# A nanobody against a fungal Gti1/Pac2 domain

A lone tyrosine marks this site on a Gti1/Pac2 family protein from Agaricomycetes. It sits in an N-terminal loop, near a helical stretch flanked by arginines. All structures and outcomes here are a model's predictions, plausible but never verified by experiment.

Target: MPLSGTTADVQPFYGYVDTTEDALRLIEAARRGVLPRVTRRFNELERRSMIRSGAVFVFSVEESGIKRWTEGLTWSQSRISGNFLIYREVADRNILRSSHQVSDSSDGSQSGHPVESHITLKPNGLIKKASTITVKINGSDHHLISYFTQEDVHSGRLHRPTSRSDLMALKIPAELLQSANFRYPLKLDGQRIGISQL

Starting nanobody: DVQLVESGGGLVQPGGSLRLSCAASESDVSLYPNAWYRQGPGEQRELVAVIFPDGKRLYADSVKGRFTISRDNAKNMVYLLMSNLRPEDTAVYYCNRLMGRPWGQGTQVTVSS

Folding the sequences together gives this model.
């Protein structure tokens, strides 16, 4: 199936990627052509339009030419959470309010304060959740990037992939699971208190 | 399935106006970002305008101030009002959900004196 110009109905997923299984399901859906893949670097209007709460992107370097995913926003230091790196959007260069707070993500991490050029988090700013797993499809490593706001998740406005019956009908192939480079074991990810501790 | 049909293109002189229409048959245009794209001769398809569910609108710098995207939720339609058209606006125009597929046939806009 050609990546671009396919005649099959391909509708983006907008929602919340919570677990590693959520991410794997979306990558498999993109492999099958149920969801779109990114085929080239976004220009400025595309970035402003596409990078928003609920957005999810799947891509490989080979298909897209994107070696490093960037969108022109300013982010906090990454934090590792399971098989994801978490970044929070920064508003301006105000002084951090406390040395024991870096980017008050609810993940419980607190750095000994290095001065980050007076960084202040954007109120209800975007949170970028980047999969640390890579999934090999046809010899190419695929990545997943997702975005949300705390308000959209807490309000229930963003739904997980589990809300779409077409996505839940997909079986995640054993070969895909074997090819993934997990940082955190899949079994434990799904069995943590409240599979999403949100 | 989402099916979107573009119409309203034509031949106009520089400075003229056209209104493009996008009829959606399967999904509520108010629930997702809807976009107009265009593809000029020998060029890649480019995003021109977006309207979001909350009504926010974004435009490419090349058309800002001249083009207006809008929607009519009751008719399930998305529109692109193009004013003060220039020869470089000549393209096939497509509507779609942001990042959606497939692409329709599009509607040709030709700006020529």

Numbering runs sequentially along each chain, without an antibody scheme. At the start, the binder's CDR1 lay against that tyrosine, target Y14, while CDR2 covered target R48, S49 and R52. CDR3 ran along target V10 to P12 and reached M50. Every mutation below is in the binder.

## Round 1: R57I

Binder R57, in CDR2, had no steady target contact. With R57I in place, the binder was predicted to underperform the starting design. Isoleucine made no contact either, so the interface did not explain the loss.

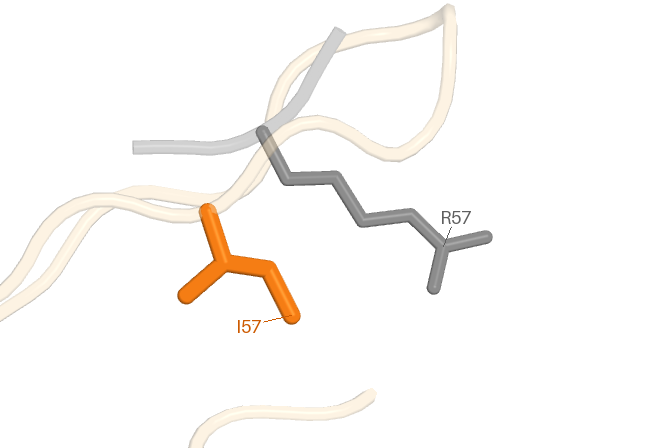
R57I, with the old side chain gray and the new one orange; target residues, blue in these close-ups, are too distant to appear. Each close-up shows one of several predicted models, with close polar atoms joined by dashes; the text follows the consensus of the predictions, so the two can differ.

## Round 2: P33Y/G100Q

Binder P33 packed against target Y14, while G100 in CDR3 grazed target V10, Q11 and P12. The binding outlook for the pair was strongly negative. The model found no convincing pose. Two much larger side chains may have crowded the interface, but neither could be blamed individually.

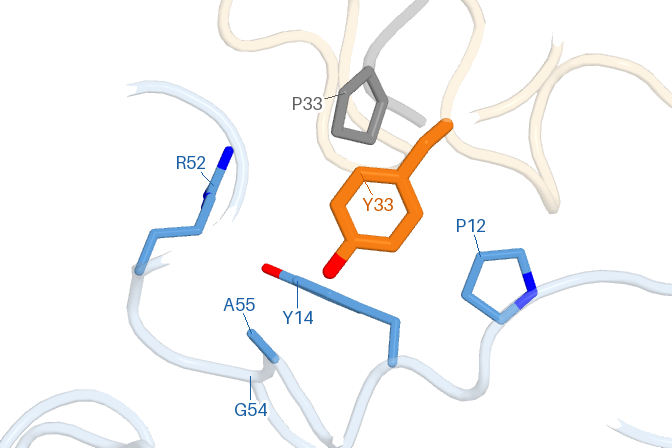
P33Y with target P12, Y14, R52, G54 and A55.

## Round 3: D54E

Binder D54, in CDR2, made no lasting contact. The D54E variant was predicted to bind more strongly and became the working design. Glutamate formed a salt bridge with target R52, its extra methylene probably supplying the reach that aspartate lacked. Binder M99 lost its packing on target P12, apparently a tolerable cost.

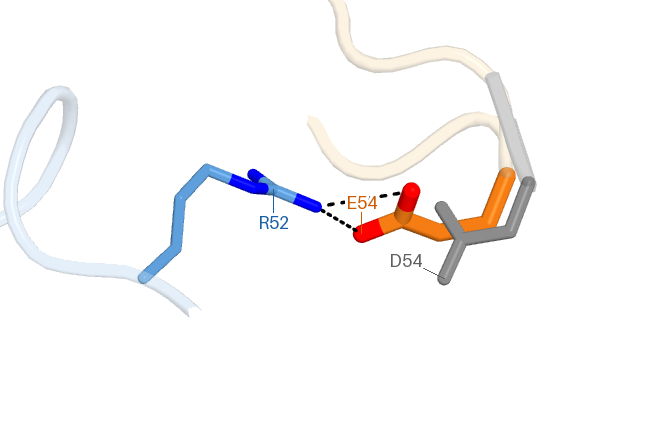
D54E with target R52.

## Round 4: P33Q

In the working design, binder P33 only brushed target Y14. If I had to sum up the prediction for P33Q in a word, it would be neutral. Glutamine packed on Y14 and hydrogen-bonded to it, perhaps only repaying the cost of replacing a rigid proline. The mutation was not kept.

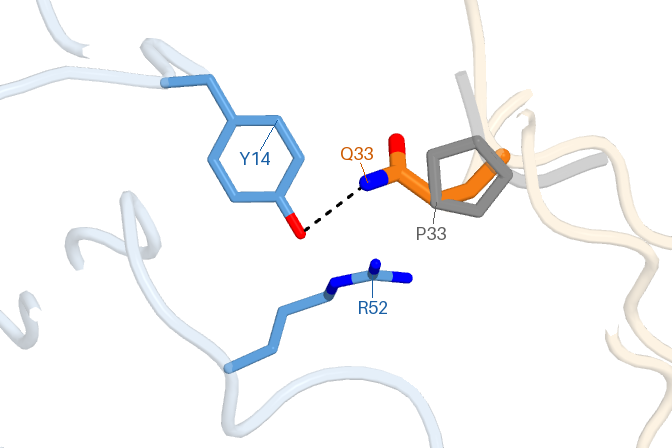
P33Q with target Y14 and R52.

## Round 5: L58K/R101I

Binder L58 packed on target R48 and S49. Binder R101 lay against target V10, with backbone hydrogen bonds to V10 and Q11. The model suggested that this variant would bind far more weakly than the working design, and could not place it confidently. Lysine may have been repelled by R48, or the branched isoleucine may have disturbed the backbone pairing.

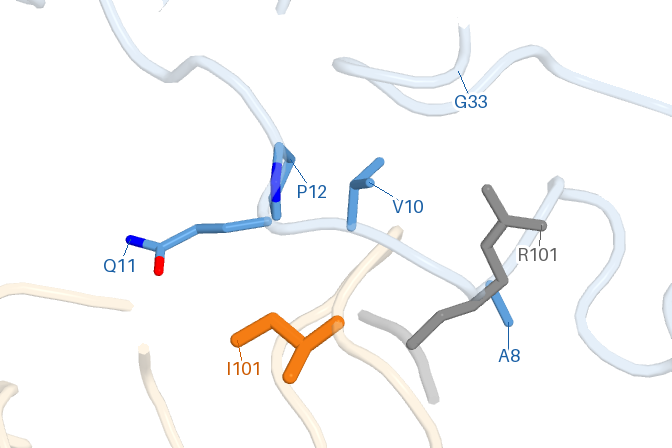
R101I with target A8, V10, Q11, P12 and G33.

## Round 6: F52L/G100D

Binder F52 packed on target S49 and R52, and binder G100 skimmed the V10 to P12 stretch. With both mutations, the predicted interaction was strongly disfavoured.

Leucine kept S49 but lost R52, and aspartate gained nothing. Binder V50 settled onto target S49, but R97 lost its packing on target Q11, and R101 its backbone pairing with target V10. A carboxylate without a partner may have unsettled CDR3, although the leucine could have contributed.

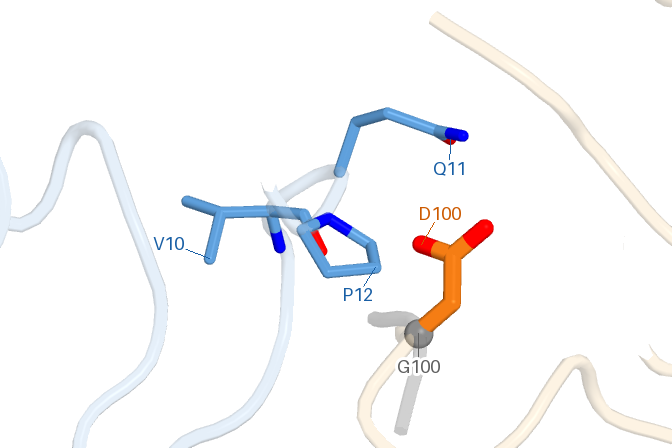
G100D with target V10, Q11 and P12.

## Round 7: G100S

Binder G100 still made only glancing contact with target V10, Q11 and P12. With G100S in place, the binder was predicted to outperform the working design, and it took over that role. Serine hydrogen-bonded to Q11. A small, uncharged hydroxyl seemed to suit this spot, adding a polar contact with little bulk.

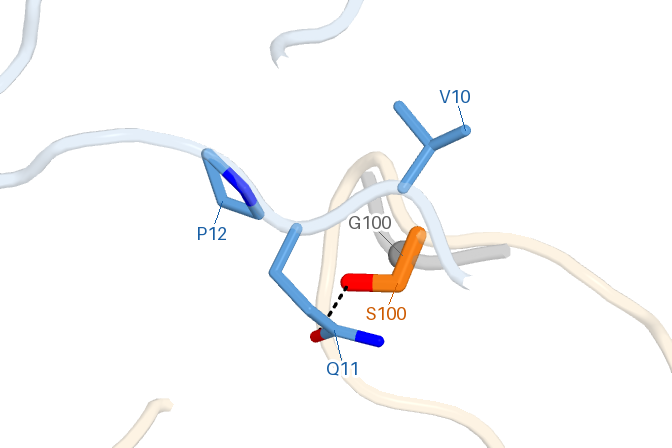
G100S with target V10, Q11 and P12.

## Round 8: L58Y

Binder L58 rested on target R48 and S49. The binding outlook for L58Y was sharply negative. Tyrosine touched the same residues, and binder Y59 gained a backbone hydrogen bond to R48, but binder L98 came away from S49. The larger ring probably altered how the nanobody sat on the helix.

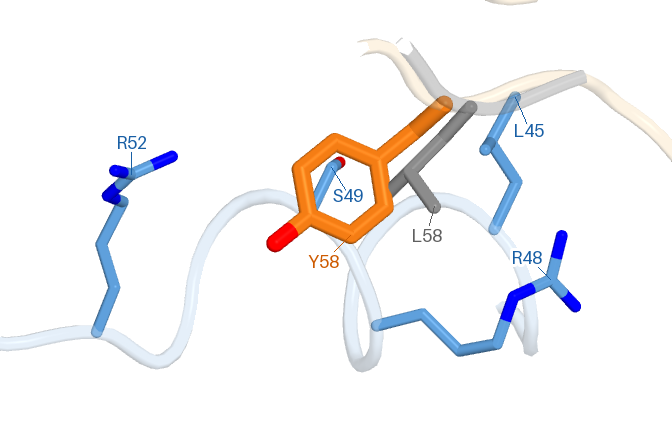
L58Y with target L45, R48, S49 and R52.

## Round 9: D28N

Binder D28, in CDR1, lay clear of the target. The D28N variant was predicted to bind about as strongly as the working design and was not kept. Asparagine also stayed out of contact, so the charge here seemed to matter little.

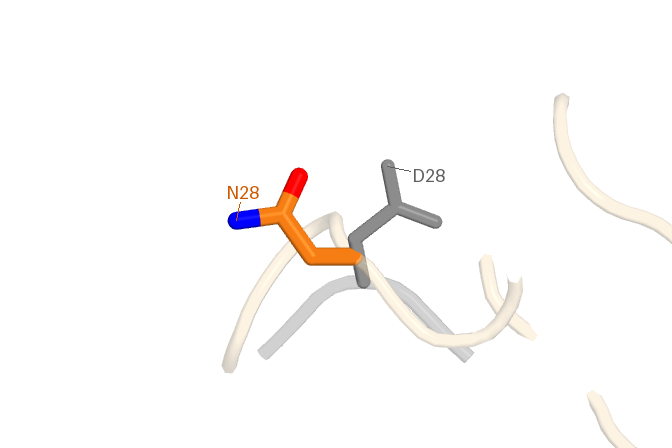
D28N, with no target residue near enough to draw.

## Round 10: V29L/L58Y

Binder V29 had no steady contact, while L58 lay on target R48 and S49. In a word, the prediction for this pair was worse. Leucine 29 stayed away from the target, and tyrosine kept both helix contacts while binder L98 again lost S49. Given round 8, the tyrosine was the likelier cause.

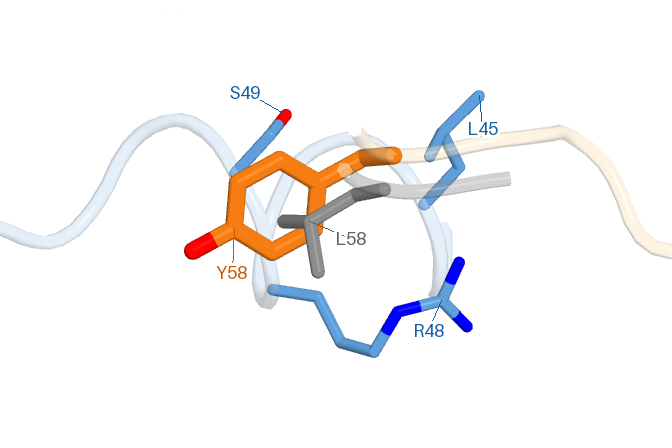
L58Y with target L45, R48 and S49.

## Round 11: P33F/L58F

Binder P33 packed on target Y14, and L58 on target R48 and S49. This variant was expected to bind much more weakly than the working design. No reliable pose emerged. Aromatic rings had accompanied losses at both positions before, so excess bulk at either was plausible.

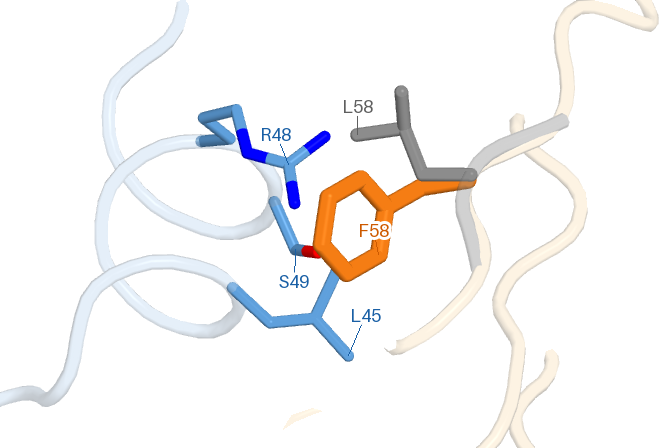
L58F, overlaid on the earlier design's pose, with target L45, R48 and S49.

## Round 12: V50I

Binder V50, in CDR2, only just reached target S49. Under V50I, the predicted interaction was heavily disfavoured, and the model settled on no clear pose. That was a lot for one added carbon. There may have been no spare room against the helix, or the nanobody's own packing may have suffered.

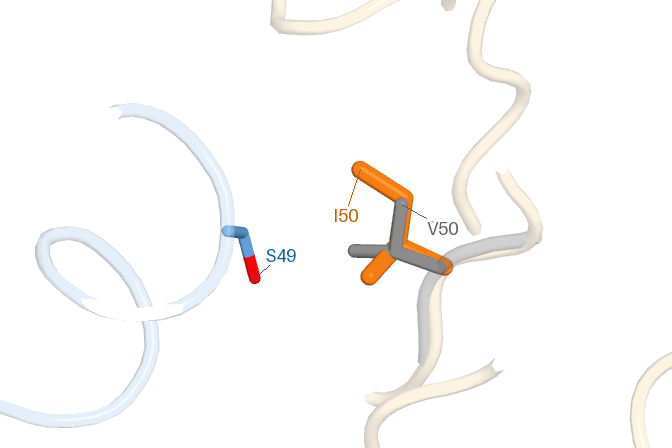
V50I, overlaid on the earlier design's pose, with target S49.

## Round 13: F52Y/L58I

Binder F52 lay on target S49 and R52, and L58 on target R48 and S49. With F52Y/L58I in place, the binder was predicted to roughly match the working design, which stayed unchanged.

Tyrosine kept the packing and added a hydrogen bond to the S49 backbone, whereas isoleucine held only R48. Binder Y59 gained a backbone hydrogen bond to R48, and L98 lost S49. Gains and losses may have cancelled, and that L98 contact alone seemed insufficient to explain the L58Y results.

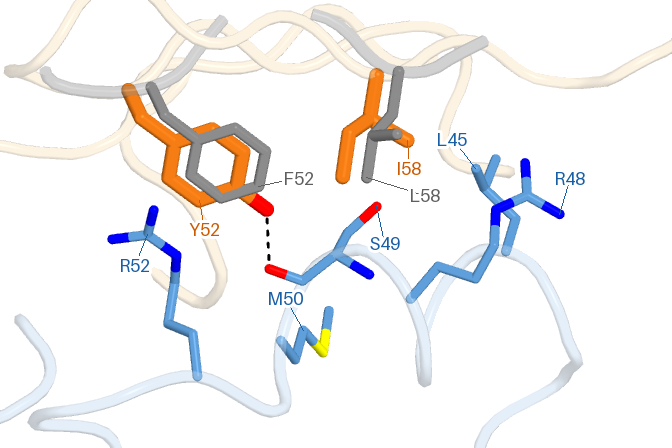
F52Y/L58I with target L45, R48, S49, M50 and R52.

## Round 14: P53Q

Binder P53 grazed target R52. The binding outlook for P53Q was negative. Glutamine came no closer to a firm contact, and binder M99 actually regained target P12, so the contacts offered no explanation. Proline may have helped shape the CDR2 turn that presents E54.

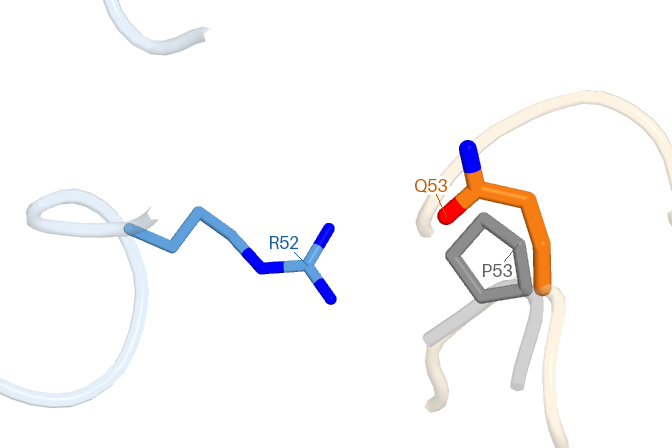
P53Q with target R52.

## Round 15: P33Q/F52N

Binder P33 packed on target Y14, and binder F52 on target S49 and R52. The double mutant was predicted to bind more strongly and became the working design.

Glutamine hydrogen-bonded to both Y14 and the S49 backbone and packed on R52, which asparagine only brushed. Binder V50 also packed on S49, and M99 on target P12. Since P33Q alone had been neutral, removing the phenyl ring may have let glutamine reach the helix. However, F52N was never tried alone, and round 4 predated G100S, so the credit stayed with the pair.

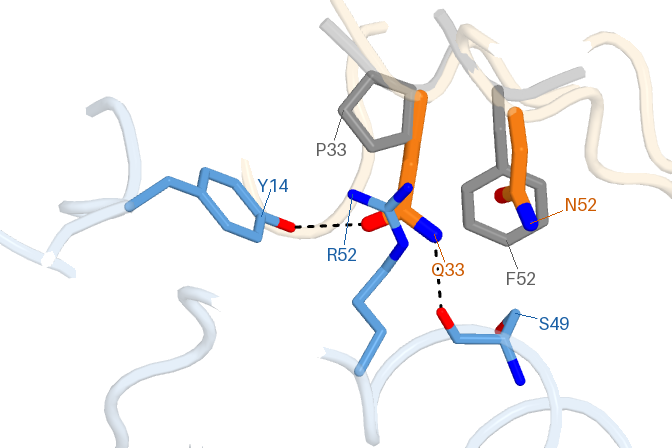
P33Q/F52N with target Y14, S49 and R52.

## Round 16: Y59E

Binder Y59 lightly touched target L45 and R48. Summed up in a word, the prediction for Y59E was neutral, and it was not kept. Glutamate made a backbone hydrogen bond to R48 but no salt bridge, so its charge apparently went unused.

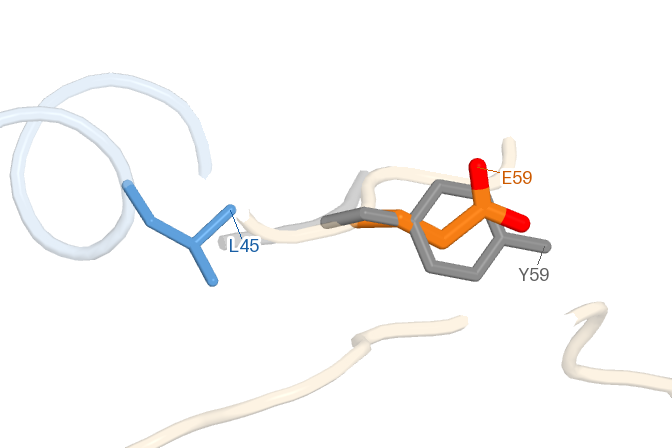
Y59E with target L45.

## What this target wants

The best design came from round 15 and carried P33Q/F52N/D54E/G100S. It had a confidently modelled interface and was predicted to bind far better than the start.

Final nanobody: DVQLVESGGGLVQPGGSLRLSCAASESDVSLYQNAWYRQGPGEQRELVAVINPEGKRLYADSVKGRFTISRDNAKNMVYLLMSNLRPEDTAVYYCNRLMSRPWGQGTQVTVSS

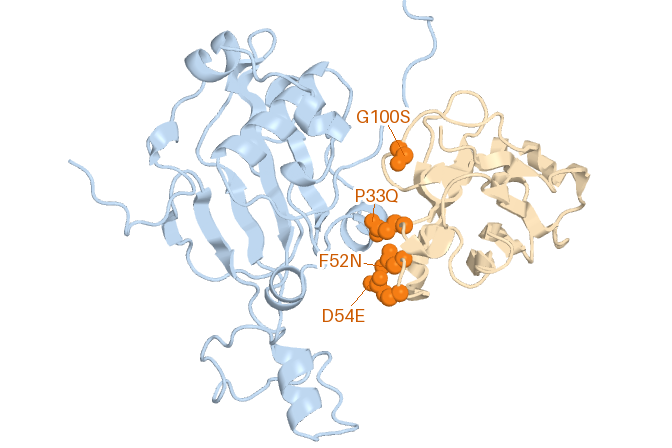
The final complex, with the target pale blue, the binder pale orange and the mutated side chains as orange spheres.

The predictions favoured polar side chains of the right length: glutamate at binder 54 to reach target R52, serine at 100 for target Q11, and glutamine at 33, paired with asparagine at 52, to link target Y14 and S49.

The modelled interface also rested on nonpolar packing. Binder M99 sat among target P12, P36, M50 and F57, with L98 on target S49 and M50. Binder L47 covered target L45 and E46, while V50 and L58 lay along the same helix. On the target's N-terminal loop, binder R97 hydrogen-bonded to Q11, R101 paired its backbone with V10, and P102 packed on D9.

The predictions argued against extra bulk at binder 50, aromatic rings at 58 and replacing P53 or R57. Less certainly, since these came only in pairs, they disfavoured rings at 33, glutamine or aspartate at 100, leucine at 52, lysine at 58 and isoleucine at 101. They favoured keeping the side chains against the helix compact and adding polar groups where a partner lay within reach.